Side-chain preferences of a minibinder against the Gelderlandvirus 10 kDa anti-sigma factor

The target is the 10 kDa anti-sigma factor from Gelderlandvirus, represented by a sequence that may be one domain of the protein: MTKFEVAREVVTIASLLIKFGRDDIVDKRDNFIAFINETMSGDKNWKRLNQSNFRKIISDLTVEEKGMLVEEFNEGFEDVYRHLTMHTNK

Its binding site is mostly helical. Leu16 and Phe20 form a hydrophobic patch beside Lys19, while Phe35, Thr39, Met40 and Phe73 offer further packing surface. Acidic groups come from Glu9, Glu38 and Glu72, and from Asp43 in the loop that runs from Ser41 to Lys44.

The starting design is a 92-residue minibinder that meets this site with its second and third helices: SEEEGGEGGEEELEELRREARKVYERLVRAARRYSNPKNRALYEGIERIAYKYLLRIERLRSAREARRVLRTFKPLADIFIERMEEHAAAEQ

A model of the two together, with the target as the first chain:
Amino acid sequence: MTKFEVAREVVTIASLLIKFGRDDIVDKRDNFIAFINETMSGDKNWKRLNQSNFRKIISDLTVEEKGMLVEEFNEGFEDVYRHLTMHTNK
Amino acid sequence: SEEEGGEGGEEELEELRREARKVYERLVRAARRYSNPKNRALYEGIERIAYKYLLRIERLRSAREARRVLRTFKPLADIFIERMEEHAAAEQ
Repeated sequence: MTKFEVAREVVTIASLLIKFGRDDIVDKRDNFIAFINETMSGDKNWKRLNQSNFRKIISDLTVEEKGMLVEEFNEGFEDVYRHLTMHTNK
Repeated sequence: SEEEGGEGGEEELEELRREARKVYERLVRAARRYSNPKNRALYEGIERIAYKYLLRIERLRSAREARRVLRTFKPLADIFIERMEEHAAAEQ
């Protein structure tokens, strides 16, 4: 999987959890990473995430890549991105 | 079959797989039923996630691991279906 494809799956999972009342899982990064790894473990192309590569996947999103996610998820992406970046411990 | 897993491990594993298939089908059916242009990307994500859970439990050889996966998958699916129904009703 490309880095962008990984980011898209992360955003998708976060969006679902937030929209459906489980933002508690998203707000604690260790729990969220564990949840993602568990969810994606059925995909042989999935490389397990840790704190370090999770941060890089999110922080390395280009302006173009963010634009693609905004277009795909509409207003939901901004809320998700805020959740994912606010938990980088300021 | 009754191999060294004499505690019914293979029978439990098959039952867990059967349950996972039912959960998968319910969740995908709901995602398709309530999909609209506004939520399409999100609900397609539900279908992908559901399929990954199904594939994982079908590949697992351990009833213990399958139980752990289903313990996450089934409640998640139940919540997602309920919320999709609530959102659909609110748009009326």

All structures here are computed, so every effect on binding is a prediction and not a measurement. Each mutant is made from, and compared with, the working design, meaning the best-ranked sequence up to that point.

The net result of K52R is improved predicted binding. In the binder's second helix, Lys52 lies against the target's Met40 and forms a salt bridge with Asp43. Arginine keeps both interactions and also pairs with the target's Glu9. Its broad guanidinium group may suit the space between these acidic residues, although the added salt bridge need not be the cause of the gain. K52R is carried forward.

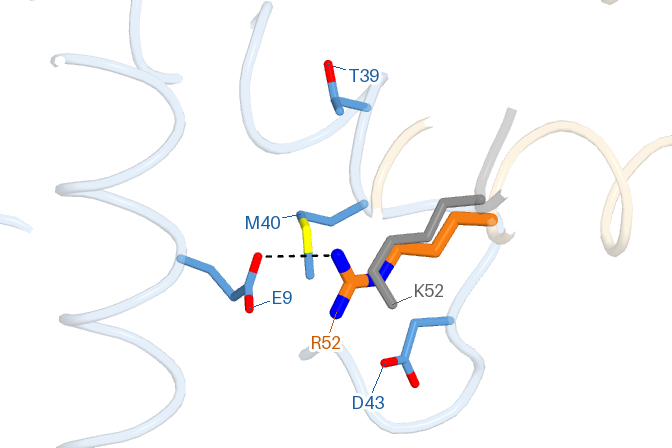
K52R, with the old side chain in gray, the new one in orange, and target residues Glu9, Thr39, Met40 and Asp43 in blue. Each close-up shows one of several predicted models, with close polar atoms joined by dashes; the description keeps to bonds found in a majority of the models.

With H87V, the binder's modelled hold on the target loosens. His87, in the third helix, rests against the target's Lys19 and Phe20 and hydrogen-bonds to the Lys19 backbone. Valine retains only the packing with Lys19. It is shorter and its side chain cannot donate a hydrogen bond, which probably accounts for the decline. Histidine stays.

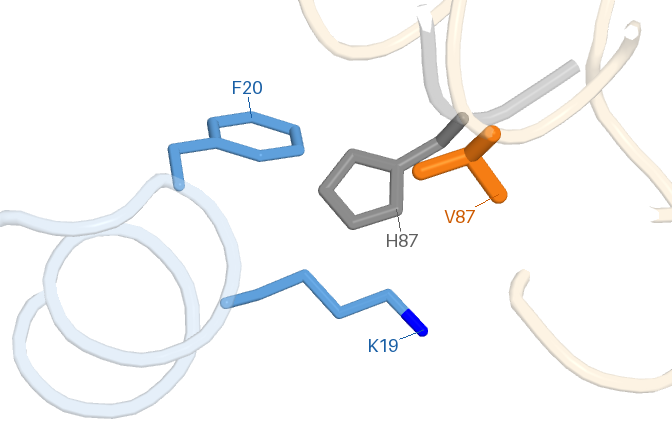
H87V beside target residues Lys19 and Phe20.

For the R48D mutant, the interface is predicted to bind far worse. Arg48, in the binder's second helix, forms a salt bridge with the target's Glu9, whereas the aspartate version cannot be placed on the target with confidence. Charge reversal plausibly turns an attraction into a repulsion, and the mutation is set aside.

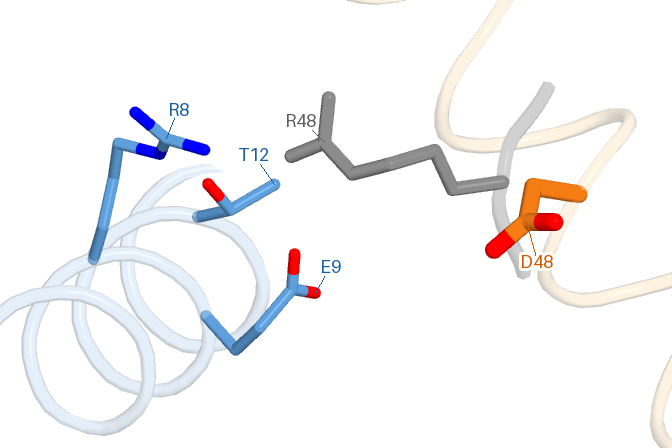
R48D with the target's Arg8, Glu9 and Thr12.

The binder carrying R52N roughly matches the working design in computed binding. Asparagine gives up the salt bridges to the target's Glu9 and Asp43, and only grazes Thr39, Met40, Gly42 and Asp43. The contacts do not explain why this costs so little, but the result cautions against treating those bridges as essential. The working design keeps Arg52.

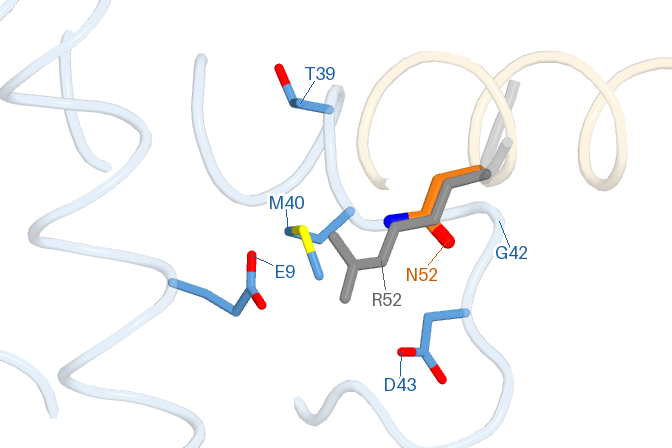
R52N among target residues Glu9, Thr39, Met40, Gly42 and Asp43.

Once M84Y is in the sequence, affinity is expected to be much lower. Met84, in the binder's third helix, sits against the target's Phe20, and with tyrosine no reliable bound arrangement emerges. Flexible methionine can adapt to a neighbouring ring, whereas a rigid, bulkier side chain with a polar tip may not fit. Methionine is retained.

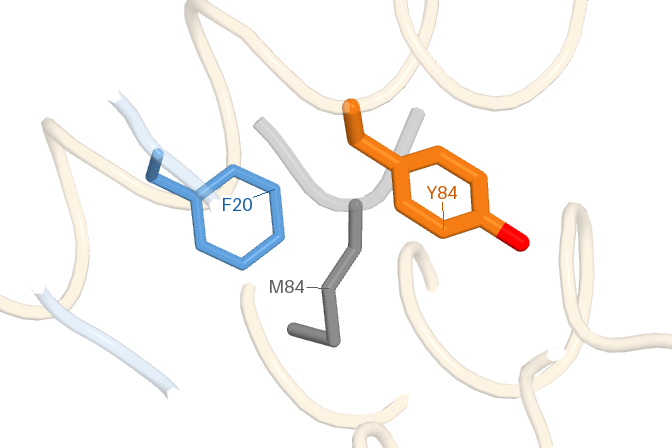
M84Y next to the target's Phe20.

On balance, I49Y gives poorer predicted binding. Ile49, in the binder's second helix, contacts the target's Thr39, and tyrosine keeps that contact while extending to Phe35. Reaching more of the target is evidently not enough, perhaps because the ring crowds a space suited to a compact aliphatic group. The mutation is not kept.

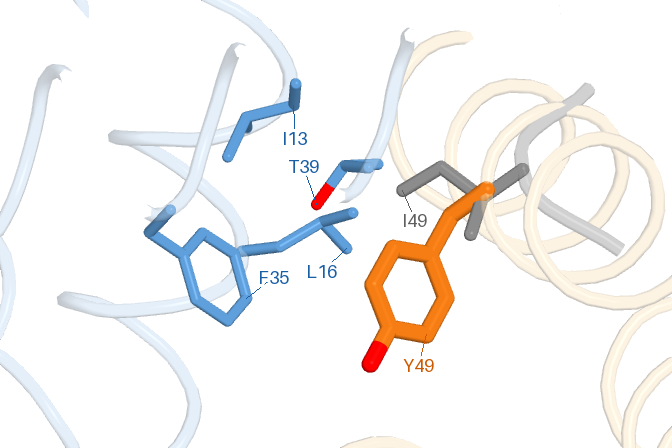
I49Y with target residues Ile13, Leu16, Phe35 and Thr39.

With R83W, the binder's predicted grip weakens. Arg83, in the third helix, leans on the target's Phe20 and hydrogen-bonds to its backbone. Tryptophan preserves only the packing, and elsewhere the binder's Arg59 loses its hydrogen bond to the backbone of the target's Gly42. That remote loss suggests the bulky indole shifts how the binder sits. The working design is unchanged.

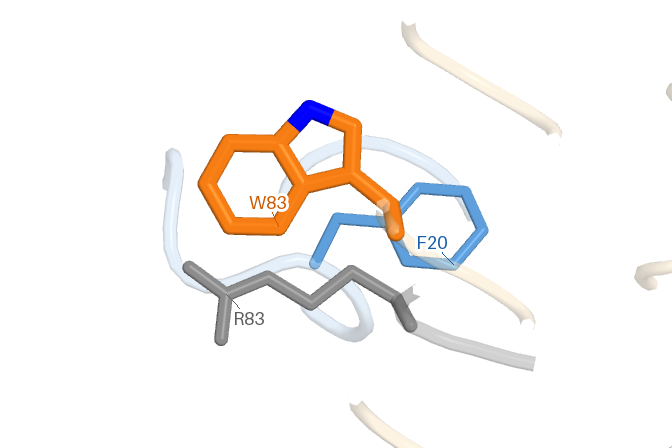
R83W beside target residue Phe20.

For the H87L mutant, the modelled interface binds less well. Leucine, unlike valine, maintains contact with both Lys19 and Phe20 of the target, yet it too lacks the hydrogen bond to the Lys19 backbone. Hydrophobic packing alone therefore seems unable to replace the binder's histidine, which remains in place.

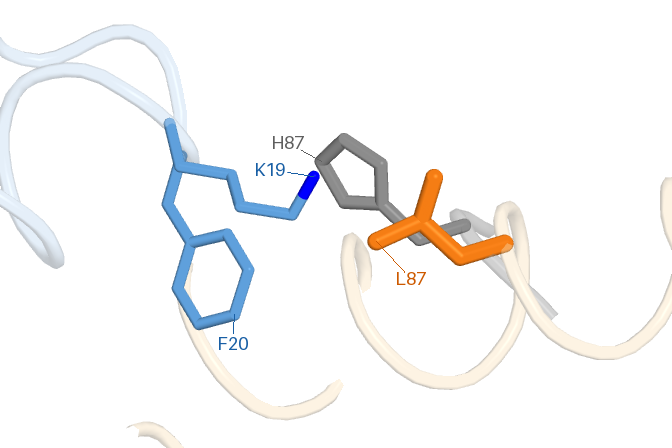
H87L with the target's Lys19 and Phe20.

Carrying R48K, the binder falls short of the working design in predicted binding. The positive charge is conserved, but the salt bridge with the target's Glu9 disappears and the lysine lies near the target's similarly charged Arg8. The position appears to need the reach and geometry of arginine as well as its charge, and the binder keeps Arg48.

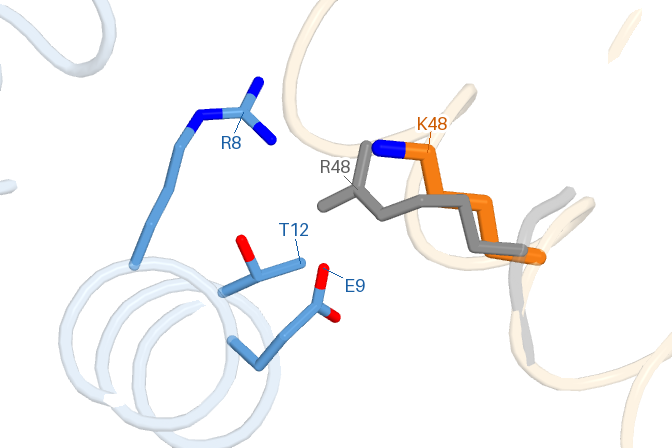
R48K near target residues Arg8, Glu9 and Thr12.

Once R83K is introduced, computed affinity rises. Lysine still lies against the target's Phe20, though it lacks the backbone hydrogen bond that arginine makes. That bond is thus dispensable, and its loss is unlikely to explain the tryptophan result. A slender, flexible chain may simply settle better beside the ring, but the contacts show no clear source for the gain. R83K joins K52R in the working design.

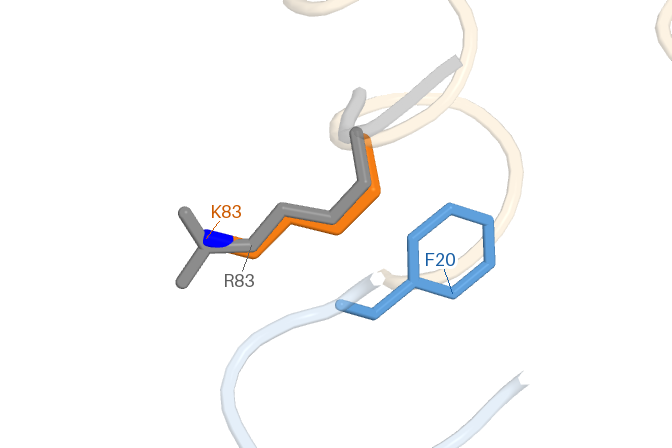
R83K alongside the target's Phe20.

The verdict on H87D is much poorer predicted binding. Aspartate gains a salt bridge with the target's Lys19, but forfeits both the backbone hydrogen bond and the packing against Lys19 and Phe20. An ion pair seems a poor trade for these, particularly when it brings a carboxylate near a hydrophobic patch. The binder again retains His87.

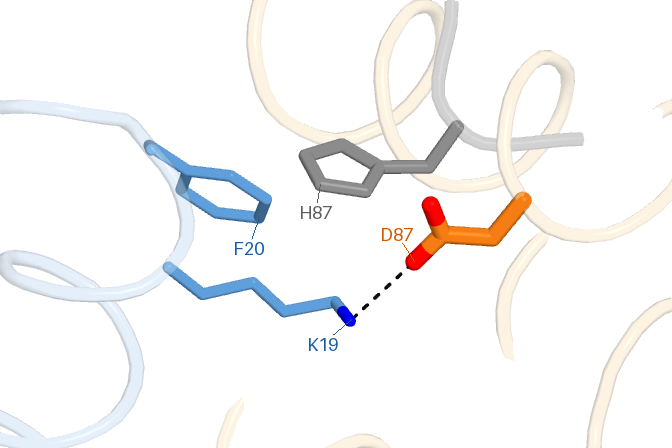
H87D next to target residues Lys19 and Phe20.

With R52W, the computed hold on the target slackens. Arg52 of the binder pairs with the target's Glu9 and Asp43 and, in the current working design, lies along Met40 and Gly42. Tryptophan contacts Met40, Gly42 and Asp43 but forms no salt bridge. Since asparagine loses the same bridges at little cost, the likelier problem is a large ring against this acidic loop. The mutation is dropped.

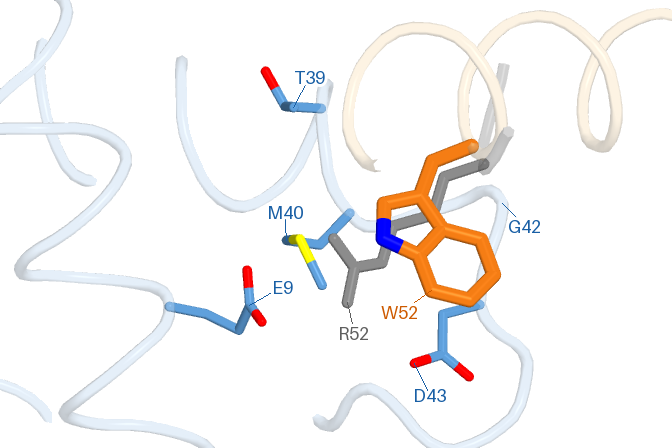
R52W among the target's Glu9, Thr39, Met40, Gly42 and Asp43.

For the K83A mutant, the interface is expected to bind far more weakly. Alanine still touches the target's Phe20, and the binder's Phe80 gains contact with the target's Leu16, but the binder's His87 loses its hydrogen bond to the target's Lys19 backbone. A long side chain at position 83 may help seat this part of the third helix, so lysine stays.

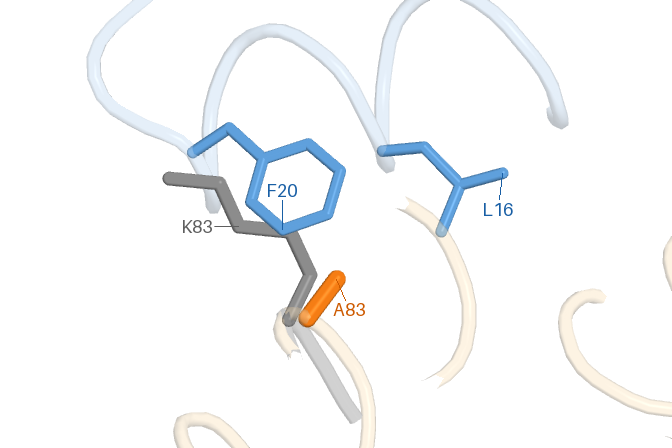
K83A with target residues Leu16 and Phe20, the previous binder superimposed on the new pose.

The binder bearing R52H trails the working design by a wide margin in modelled binding. Histidine touches the target's Met40 and Asp43 without forming salt bridges, and the binder's Arg56 no longer packs against the target's Ser41. As with tryptophan, a rigid ring may sit awkwardly at this loop, although the contacts do not settle why the smaller ring fares so badly. Arginine is kept.

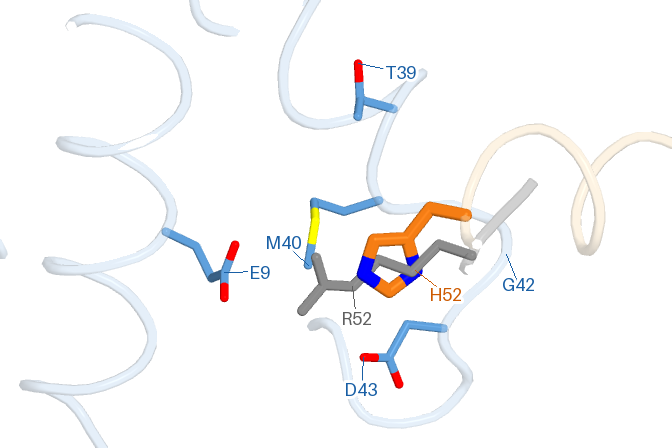
R52H with target residues Glu9, Thr39, Met40, Gly42 and Asp43.

Once A41Y is present, predicted affinity falls sharply. Ala41, in the binder's second helix, nestles against the target's Glu72 and Phe73, while tyrosine contacts only Phe73. The methyl group probably allows a close approach that a large aromatic side chain obstructs. Alanine remains.

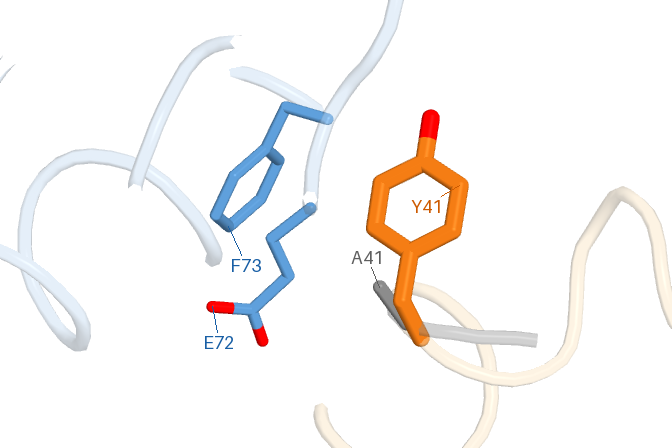
A41Y beside the target's Glu72 and Phe73.

Overall, L55T leaves predicted binding about the same. At this position in the binder's second helix, both leucine and threonine merely brush the target's Gly42. Tolerance of a smaller, more polar residue is consistent with a place at the rim of the interface. The mutation is not carried forward.

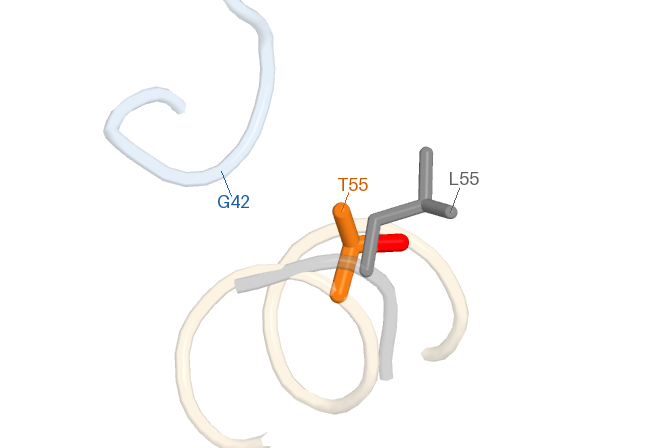
L55T near target residue Gly42.

With I79F, the binder's modelled hold on the target tightens. Ile79, in the third helix, has no consistent contact with the target, but phenylalanine reaches the target's Phe20 and Arg22. The binder's Tyr43 also comes into contact with Phe20. An aromatic ring can pack against both another ring and an arginine side chain, so the gain plausibly reflects fuller enclosure of Phe20. I79F enters the working design.

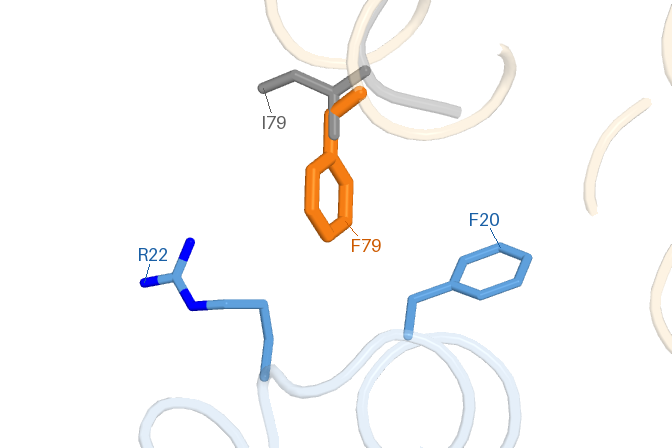
I79F with the target's Phe20 and Arg22.

For the G45I mutant, computed binding is far worse. Gly45, in the binder's second helix, makes only glancing contact with the target's Thr12, yet isoleucine leaves no trustworthy model of the complex. The absence of a side chain probably lets the helix lie close to the target, so sparse contact need not mean spare room. Glycine is retained.

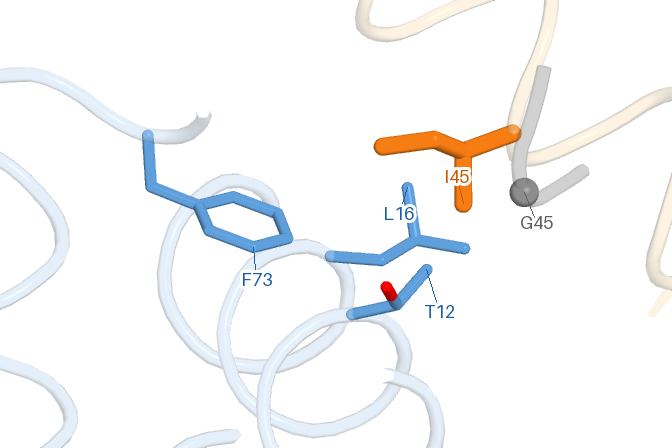
G45I among target residues Thr12, Leu16 and Phe73.

The binder with T72I is about level with the working design in predicted binding. Thr72, in the third helix, scarcely meets the target's Glu38, and isoleucine packs against it more fully. Nonpolar contact with a charged side chain apparently adds little, and the mutation is not adopted.

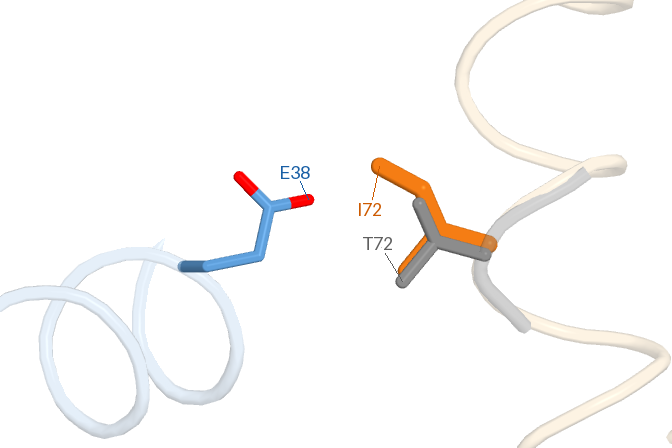
T72I beside the target's Glu38.

The best design overall is K52R+I79F+R83K, which ranks far above the starting design in predicted binding and has a confidently modelled interface. Its sequence is: SEEEGGEGGEEELEELRREARKVYERLVRAARRYSNPKNRALYEGIERIAYRYLLRIERLRSAREARRVLRTFKPLADFFIEKMEEHAAAEQ

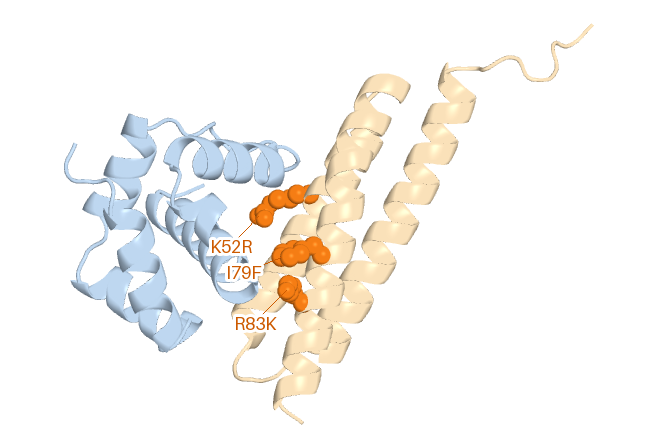
The final complex, with the target in pale blue, the binder in pale orange and the side chains of K52R+I79F+R83K as orange spheres.

Taken together, the predictions favor a binder that surrounds the target's Phe20 with well-fitted side chains. On the binder's third helix, these are an aromatic ring at 79, a long, slim lysine at 83, a flexible methionine at 84, and a histidine at 87 that both packs and hydrogen-bonds to the target's Lys19 backbone. The binder's Leu42, Tyr43, Ile46 and Phe80 complete the modelled cover of the hydrophobic patch, although no mutant tests them.

Along the acidic part of the site, the predictions favor arginine at binder position 48, facing the target's Glu9, and at 52, between Glu9 and Asp43, where asparagine does about as well. The binder's Tyr53, Arg56 and Arg59, also untested, engage the target from Glu38 to Gly42. Binder positions 41 and 45 appear best kept small and 49 aliphatic, while 55 and 72 tolerate the changes tried.

The changes predicted to harm the binder are added bulk at 41, 45, 49 or 84, aspartate or lysine at 48, rings at 52, tryptophan or alanine at 83, and aliphatic or acidic replacements at 87. A new aromatic ring helps only at 79, where it brings a previously unengaged position up against the target's Phe20 and Arg22.